The target was the side tail fiber protein homolog from a lambdoid prophage of Escherichia coli.

Target sequence: MVSIPTRNNLYKLPFTFLLEIHKNWDIAPNAAPRVWDIAAANTGQSAIAAINRGSGKLYMSLSNPSGSYVNSAATDVFAEKTTFGCIAKADGHFHVVTNGKAVNEVYCEYNGVTADKNIRFGGQTNTGERHLFGHIRNFRIWHKELNDRQLKEVV

Starting minibinder sequence: MSPEEARAALERIADFIDRSVERNDDLRINVDIDEGGEARLTADTERERLEAIFRDDQIEDFTLRAKDR

Co-folded model of the target and the binder:
């Protein structure tokens, strides 16, 4: 796992991220694998990209101030490469885009993560659970809401 | 790497990423995680390349260098 501190609330709305996942793992040996994760252990606040253990599908999850989660619609992880992105708008609507295909928006009253400001790749915080074995390539993040067309153009 | 050096390296990584995103640089981050518990982080902009090695969630190596222009 890679865990590094962030500054200036890199994960506050609005944001857009994009990355490539090169799959090389079993689906969820004991929990949902994390692609990347910013989580506050003491408040339940989070912004995560993960693979669902049961379905093997990829999703984005944001938490509200009470620590309740809203998950995006889930999408497939492809065998060789998955281009995965998320557009999170300033008004709290967000959706994922996978291999150029957007899913329907959902809404979360997401106010950022105010404690434990580390961004993590391939694992959750300080446990050995939720590991992702493989490669994350070309992770990019912007402090603005791109649209689906703009996101396709930067791939 | 001493604990003090590790903390300073992590702060420099955080600063590099934050500045690059705020300046809207063409920042690209790659993470490679092997089954032996070693992870390699690389981060590139047009101006600089950052590399870090992590083992057991601890940073063990860090470099930051300017690219030729």
């Amino acid at each position: 796992m890679v865990s590094i501190p962030t500054r200036n609330n890199l994960y506050k709305l609005p944001f857009t991220f994009l990355l490539e996942i090169h799959k090389n793992w079993d689906i969820a040996p004991n929990a949902a694998p994390r692609v990347w994760d910013i989580a506050a252990a003491n408040t339940g606040q989070s912004a995560i990209a993960a693979i669902n253990r049961g379905s093997g599908k990829l999703y984005m999850s944001l938490s509200n101030p009470s620590g309740s989660y809203v998950n995006s619609a889930a999408t497939d992880v492809f065998a060789e490469k998955t281009t995965f992105g998320c557009i999170a708008k300033a008004d709290g609507h967000f959706h994922v885009v996978t291999n150029g295909k957007a899913v329907n928006e959902v809404y979360c009253e997401y106010n950022g993560v105010t404690a434990d400001k580390n961004i993590r790749f391939g694992g959750q915080t300080n446990t050995g659970e939720r590991h992702l074995f493989g490669h994350i390539r070309n992770f990019r993040i912007w402090h603005k809401e791109l649209n689906d067309r703009q996101l396709k153009e930067v791939v | 790497m001493s604990p003090e050096e590790a903390r300073a390296a992590l702060e420099r990584i955080a600063d590099f990423i934050d500045r690059s995103v705020e300046r809207n640089d063409d920042l690209r981050i790659n993470v490679d995680i092997d089954e032996g518990g070693e992870a390699r982080l690389t981060a590139d902009t047009e101006r600089e390349r950052l590399e870090a090695i992590f083992r057991d969630d601890q940073i063990e190596d860090f470099t930051l260098r300017a690219k030729d222009r």

None of these binders was made or assayed, and all structures and binding effects are predictions.

## Variant 1: Ile17Leu

Applied to the starting binder, Ile17Leu was predicted to be neutral for binding. Ile17, in the binder's first helix, only grazed the target's Ile4 and Leu10, whereas leucine packed against target Ile4. Exchanging one hydrophobic isomer for another probably changed too little to matter, and the starting design remained the running best.

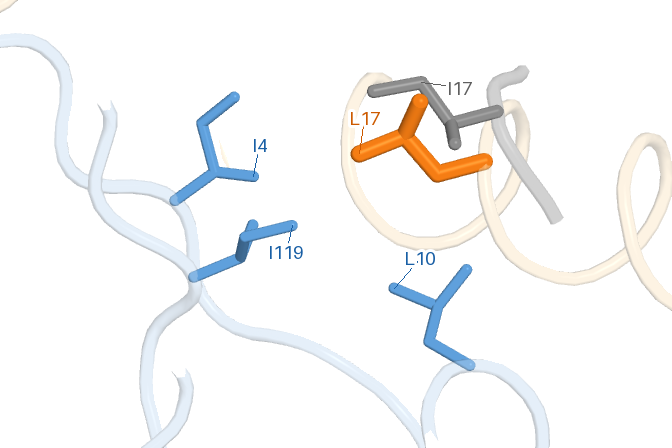
Ile17Leu near target Ile4, Leu10 and Ile119, with the old side chain gray, the new one orange and the target's residues blue. The close-ups each come from a single predicted structure, whose polar contacts are dashed; some don't hold up in repeat predictions, and the text doesn't count them.

## Variant 2: Asp26Trp

Predicted binding after Asp26Trp was weaker. Asp26, in the loop before the binder's first strand, formed a salt bridge with target Arg140. Tryptophan could not replace that charge pairing and only brushed target Ile141 and Trp142. The binder shifted, losing backbone hydrogen bonds from its Ile29 to target Asn138 and from its Val31 to target Ile136. The bulky ring may have disturbed the pairing of strands across the interface, and it was not kept.

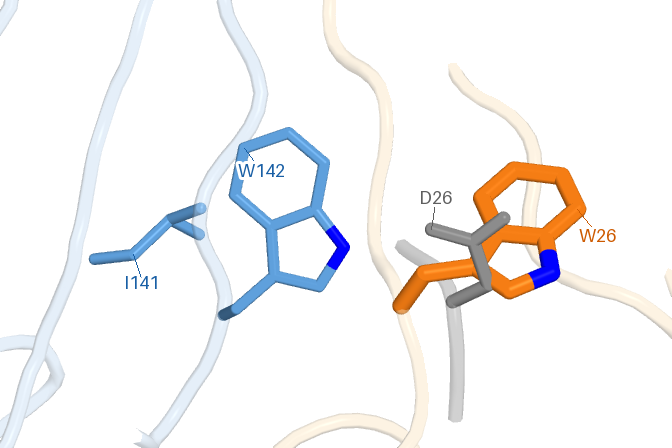
Asp26Trp near target Ile141 and Trp142, with the old binder overlaid on the new pose.

## Variant 3: Asp18Glu

Against the target, the Asp18Glu variant was predicted to perform far better than the running best. Asp18, in the binder's first helix, packed against target Arg7 and Asn8 and hydrogen-bonded to the latter. Glutamate retained only the Arg7 contact, while binder Ile33 and Glu35 gained packing against target Phe133. The local contacts did not explain so large a gain, although the longer acid may have let the whole binder seat better. This variant became the running best.

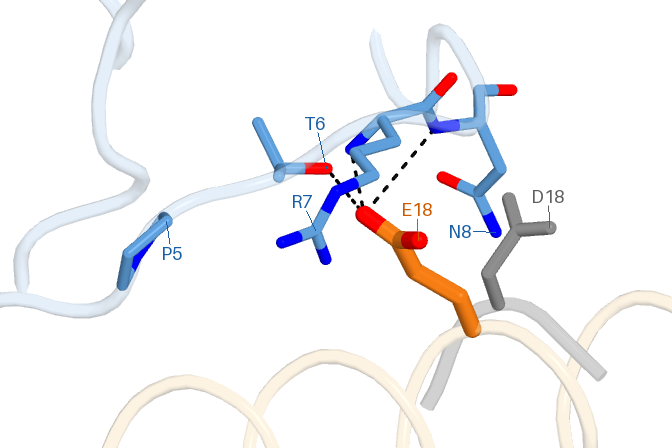
Asp18Glu beside target Pro5, Thr6, Arg7 and Asn8.

## Variant 4: Ala14Lys

Ala14Lys was predicted to be highly detrimental to binding. The small Ala14 of the binder's first helix lay against target Pro5. Lysine also reached target Arg7, bringing like charges together. The binder moved, and its Val21, Asp32 and Ile33 lost packing against target Ile141, His135 and Gly122, respectively. Both bulk and repulsion may have contributed, and alanine was retained.

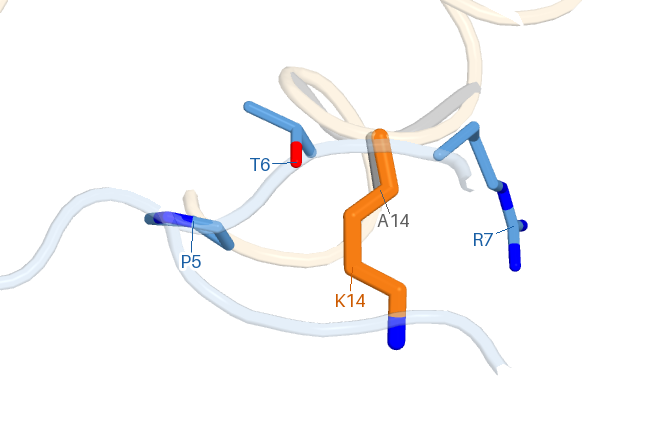
Ala14Lys beside target Pro5, Thr6 and Arg7, with the old binder overlaid on the new pose.

## Variant 5: Asp26Thr

Computed binding after Asp26Thr was much weaker. In the running best, the binder's Asp26 made only marginal contact with target Arg140. Threonine packed against target Trp142 instead, but binder Val21 lost target Leu10 and Ile141, and binder Ile33 lost target Phe133. Since both uncharged replacements had fared poorly, aspartate perhaps mattered for its charge or for shaping the loop. It stayed in place.

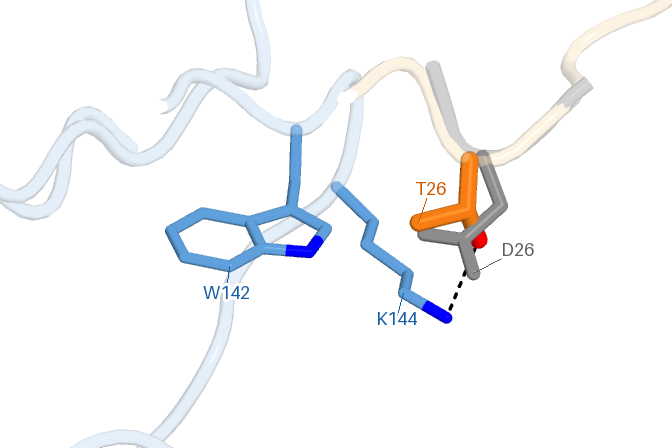
Asp26Thr near target Trp142 and Lys144, with the old binder overlaid on the new pose.

## Variant 6: Asp15Tyr

The Asp15Tyr variant was predicted to perform on par with the running best. Asp15, in the binder's first helix, formed a salt bridge with target Arg7. Tyrosine scarcely reached that arginine, and binder Glu18 stopped packing against it. The salt bridge therefore seemed dispensable, possibly because binder Glu11 offered another acidic partner. The running best was unchanged.

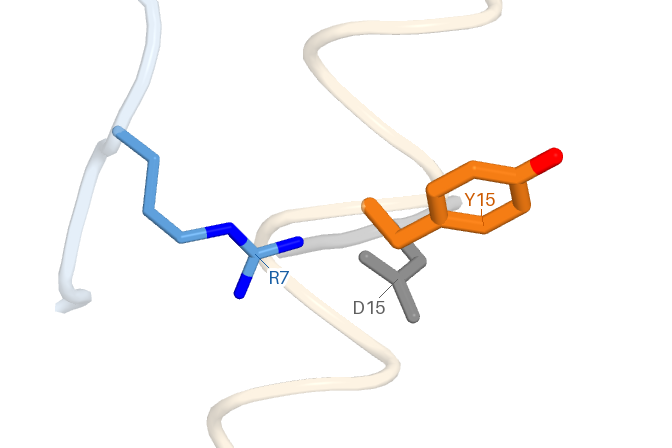
Asp15Tyr beside target Arg7.

## Variant 7: Arg28Gln

Applied to this binder, Arg28Gln was predicted to be very harmful to binding. Arg28, in the binder's first strand, packed against target Asn138 and Arg140 despite sharing the latter's charge. Glutamine removed the repulsion but kept only the Arg140 contact. The binder shifted, and its Ile29 lost a backbone hydrogen bond to target Asn138. Arginine's long side chain apparently contributed more than its charge cost, and it was retained.

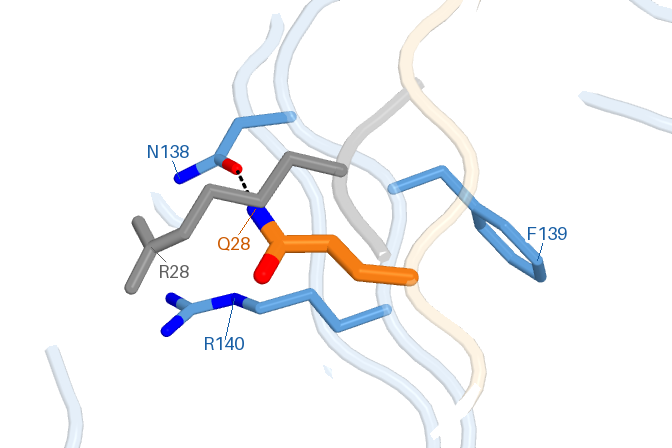
Arg28Gln beside target Asn138, Phe139 and Arg140.

## Variant 8: Asp57Thr

Predicted binding after Asp57Thr was far weaker. Asp57, in a loop after the binder's third strand, packed against target Met1. The variant could not be placed reliably on the target, so its contacts offered no explanation. An uncharged, β-branched residue may have suited this loop poorly, and the mutation was dropped.

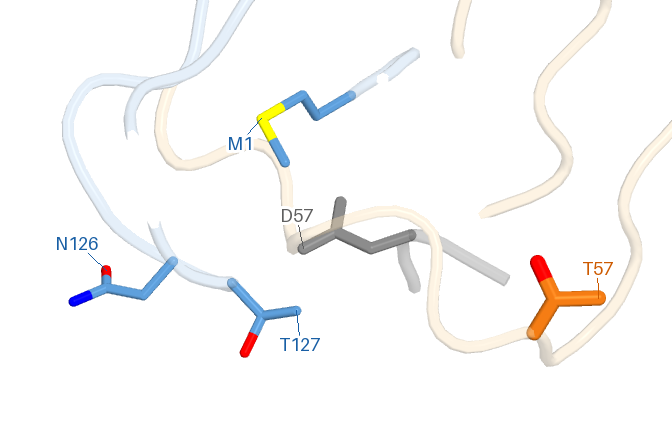
Asp57Thr near target Met1, Asn126 and Thr127, with the variant overlaid on the earlier design's pose.

## Variant 9: Ile33Leu

Against the target, the Ile33Leu variant was predicted to outperform the running best. Ile33, in the binder's first strand, packed against target Gly122 and Phe133 and shared a backbone hydrogen bond with target Gly134. Leucine preserved these interactions and added target Leu132, while binder Ala39 gained contact with target Met1. Moving the branch point farther from the backbone probably fitted this hydrophobic patch better. The mutation joined Asp18Glu in the running best.

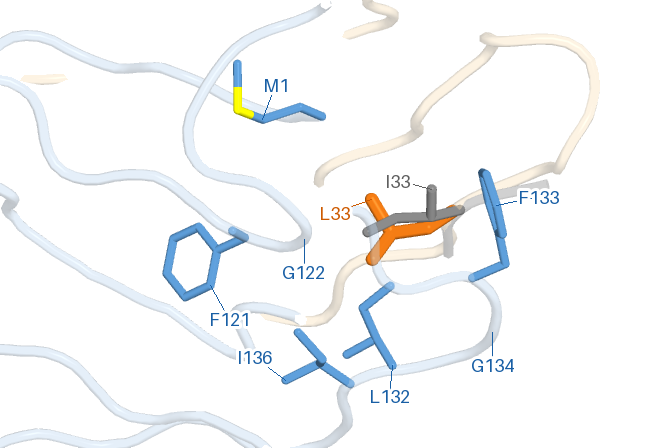
Ile33Leu among target residues including Phe121, Gly122, Leu132, Phe133 and Gly134.

## Variant 10: Val21Ala

Val21Ala was predicted to be strongly detrimental to binding. Valine, late in the binder's first helix, packed against target Ile141 and His143, whereas alanine made only faint contact with the histidine. Binder Ala39 and Asp57 also lost their respective contacts with target Met1 and Asn126. Valine's methyl groups seemed to help anchor the helix, and it was kept.

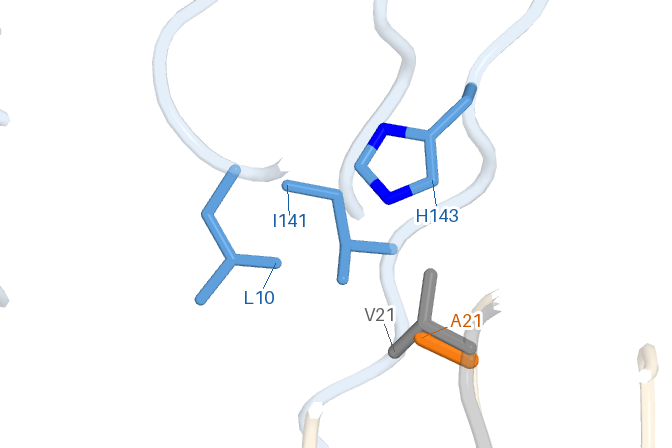
Val21Ala near target Leu10, Ile141 and His143.

## Variant 11: Ile29Met

Computed binding after Ile29Met was about the same. Ile29, in the binder's first strand, packed against target Phe139 and made backbone hydrogen bonds with target Asn138 and Phe139. Methionine kept these and also reached target Phe121. Elsewhere, binder Asp56 gained a backbone hydrogen bond with target Met1, while binder Glu18 lost a hydrogen bond to the backbone of target Arg7. The aromatic surface appeared to accept either hydrophobic residue, and isoleucine stayed.

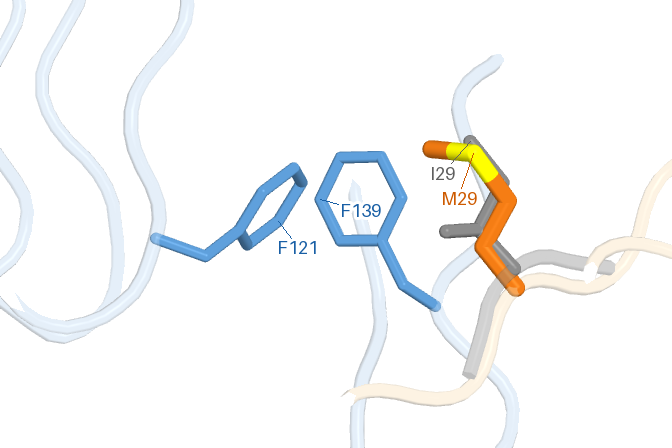
Ile29Met beside target Phe121 and Phe139.

## Variant 12: Val31Ile

The Val31Ile variant was predicted to perform better than the running best. Val31, in the binder's first strand, packed against target Phe121 and paired its backbone with target Ile136. Isoleucine did both, and its backbone also hydrogen-bonded to target Arg137. Binder Leu10 and Phe54 gained packing against target Ile4, and binder Ala14 against target Arg7, although binder Glu18 lost its hydrogen bond to that arginine's backbone. The extra methylene probably tightened the fit while preserving the β-branching that suits a strand. This mutation was carried forward.

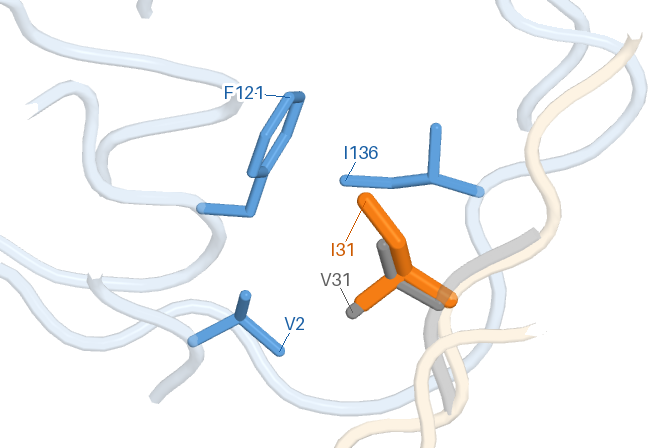
Val31Ile near target Val2, Phe121 and Ile136.

## Variant 13: Asp57Glu

Applied to this binder, Asp57Glu was predicted to be detrimental to binding. Both acids packed against target Met1 and Asn126, and glutamate added a hydrogen bond to the latter's backbone. Binder Ile31 gained packing against target Val2 and Ile136, but binder Ala14 lost target Arg7 and binder Ala39 lost target Met1. Taken with the threonine result, this suggested that aspartate's particular geometry mattered, since charge alone did not suffice. Asp57 was retained.

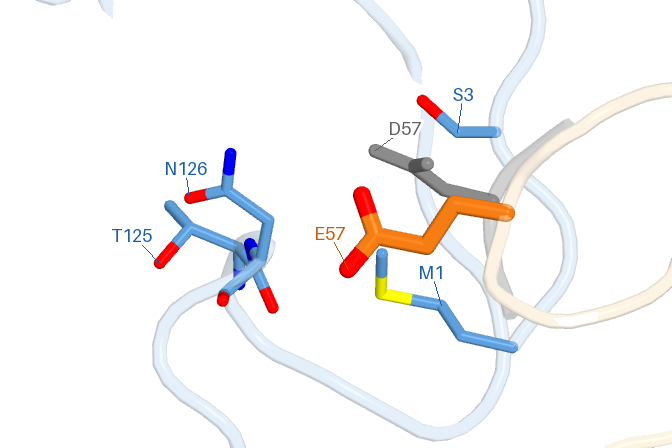
Asp57Glu near target Met1, Ser3, Thr125 and Asn126.

## Variant 14: Leu10Phe

Predicted binding after Leu10Phe was much weaker. The binder's Leu10, in its first helix, packed against target Ile4 and Pro5, but phenylalanine kept only the proline. Despite some new packing elsewhere, binder Leu33 lost target Gly122 and Leu132. The rigid ring probably fitted less well than leucine, with effects that spread across the interface, and the mutation was discarded.

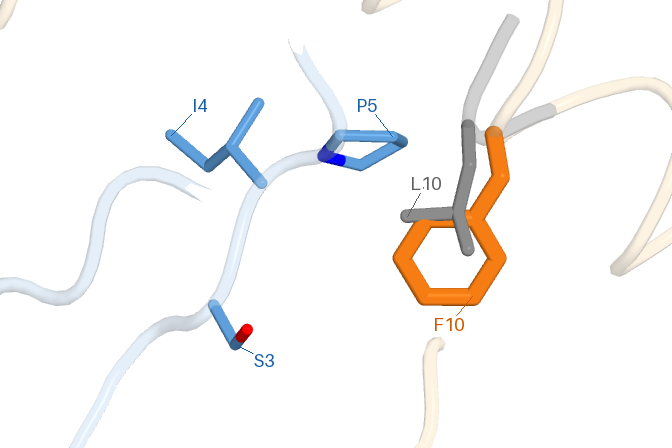
Leu10Phe beside target Ser3, Ile4 and Pro5.

## Variant 15: Arg28Glu

Against the target, the Arg28Glu variant was predicted to perform far worse than the running best. An acid in the binder's first strand might have paired with target Arg140, yet glutamate hardly reached it and gave up arginine's packing against target Asn138. Binder Ile31 also lost its hydrogen bond to target Arg137. As with glutamine, lost packing seemed to outweigh relief from repulsion, so Arg28 stayed.

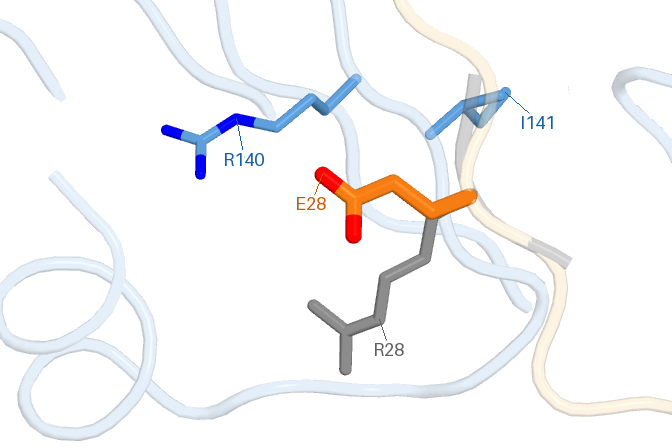
Arg28Glu near target Arg140 and Ile141, with the old binder overlaid on the new pose.

## Variant 16: Leu27Glu

Leu27Glu was predicted to be highly unfavorable for binding. In the loop before the binder's first strand, leucine and glutamate alike only skimmed target Phe139 and Arg140. Farther away, binder Leu10 and Phe54 lost target Ile4, and binder Ala14 lost target Arg7. The local contacts did not account for the outcome, though leucine may have supported the binder's own fold. It was kept.

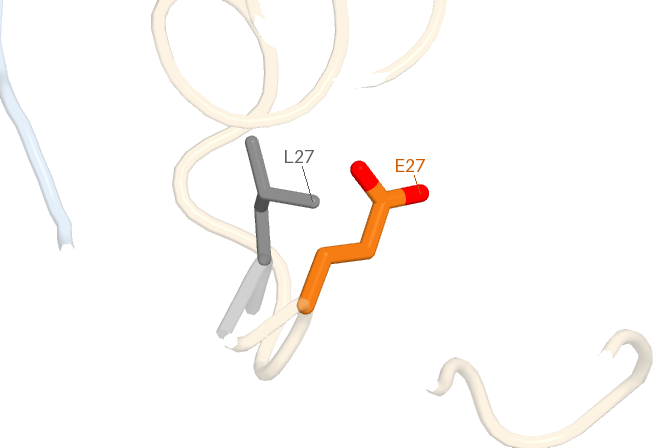
Leu27Glu, with no target residue close enough to be drawn.

## Variant 17: Ala14Asp

Computed binding after Ala14Asp was far weaker. The binder's Ala14 now packed against target Pro5 and Arg7. Aspartate added packing against target Thr6, a salt bridge with target Arg7 and a hydrogen bond to that arginine's backbone. However, binder Glu11 lost its own salt bridge to the arginine, and binder Leu10 lost target Ile4. With both charges faring poorly, this helix position appeared to need a small, uncharged residue, and alanine remained.

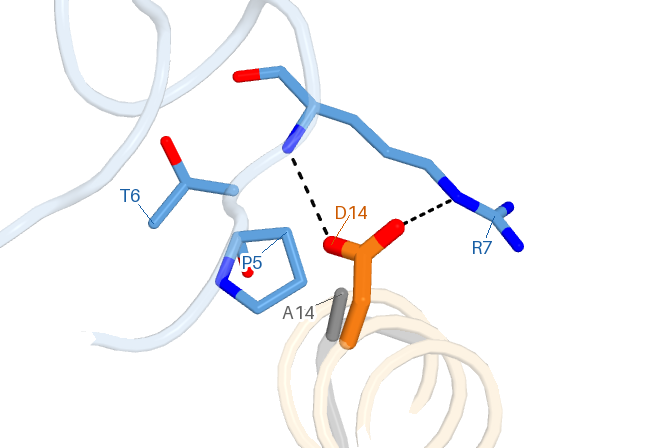
Ala14Asp beside target Pro5, Thr6 and Arg7.

## Variant 18: Leu33Trp

The Leu33Trp variant was predicted to perform much worse than the running best. The binder's Leu33 packed against target Phe121, Gly122, Leu132 and Phe133. Tryptophan kept only Gly122 of these, lay against target Gly134, His135 and Ile136 instead, and lost the backbone hydrogen bond with Gly134. Binder Glu35 also lost target Phe133. The indole was probably too large for the space leucine filled, and it was not adopted.

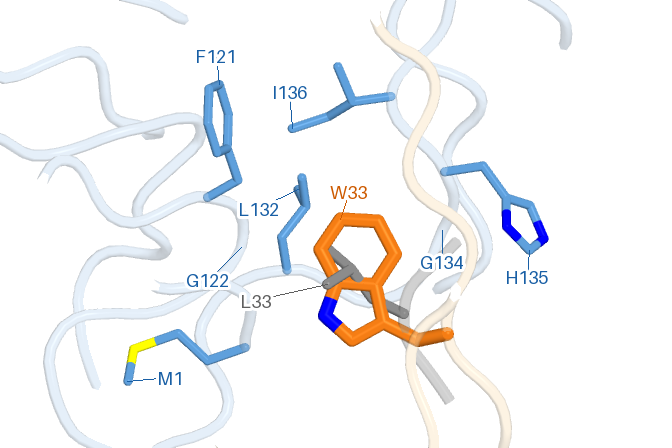
Leu33Trp among target residues including Phe121, Gly122, Leu132, Gly134, His135 and Ile136.

## Variant 19: Leu27Trp

Applied to this binder, Leu27Trp was predicted to be very detrimental to binding. Whereas leucine only grazed target Phe139 and Arg140, tryptophan packed against target Ile141. Binder Ala14 nevertheless lost target Arg7, and binder Ala39 lost target Met1. The poor results for both an acid and a large aromatic suggested a structural role for leucine in the binder's loop, and it was retained.

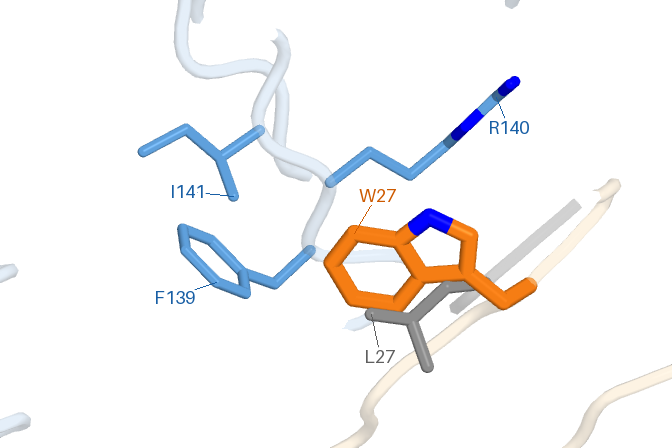
Leu27Trp near target Phe139, Arg140 and Ile141.

## What the predictions favored

The best design combined Asp18Glu, Ile33Leu and Val31Ile and was predicted to bind far better than the starting binder.

Final sequence: MSPEEARAALERIADFIERSVERNDDLRINIDLDEGGEARLTADTERERLEAIFRDDQIEDFTLRAKDR

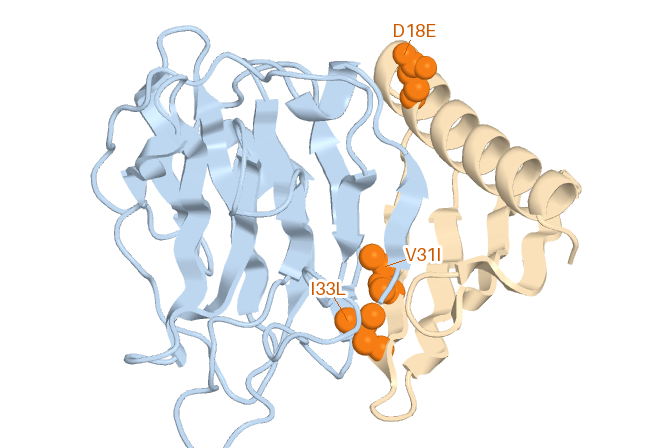
The final complex, with the target pale blue, the binder pale orange and the side chains that differ from the start as orange spheres.

The predictions favored a binder strand that paired its backbone with the target between Gly134 and Phe139 and presented medium-sized hydrophobic side chains. These were isoleucine or methionine at binder position 29 against target Phe139, isoleucine at 31 against target Phe121, and leucine at 33 against target Phe121, Leu132 and Phe133. Along the same strand, binder Asp32 engaged target His135 and Arg137, and binder Arg28 was preferred despite the nearby positive charge.

On the binder's helix, the predictions favored leucine at 10 against target Ile4 and Pro5, alanine at 14, glutamate at 18 against target Arg7, and valine at 21 against target His143. Positions 15 and 17 tolerated the changes tried. In the binder's loops, Asp26, Leu27 and Asp57 were best left alone.

The changes to avoid were large aromatics at binder positions 10, 26, 27 and 33, either charge at 14, and shorter side chains at 21 and 28. A new salt bridge or hydrogen bond did not ensure stronger predicted binding, and every predicted gain came from a small change in side-chain length or branching.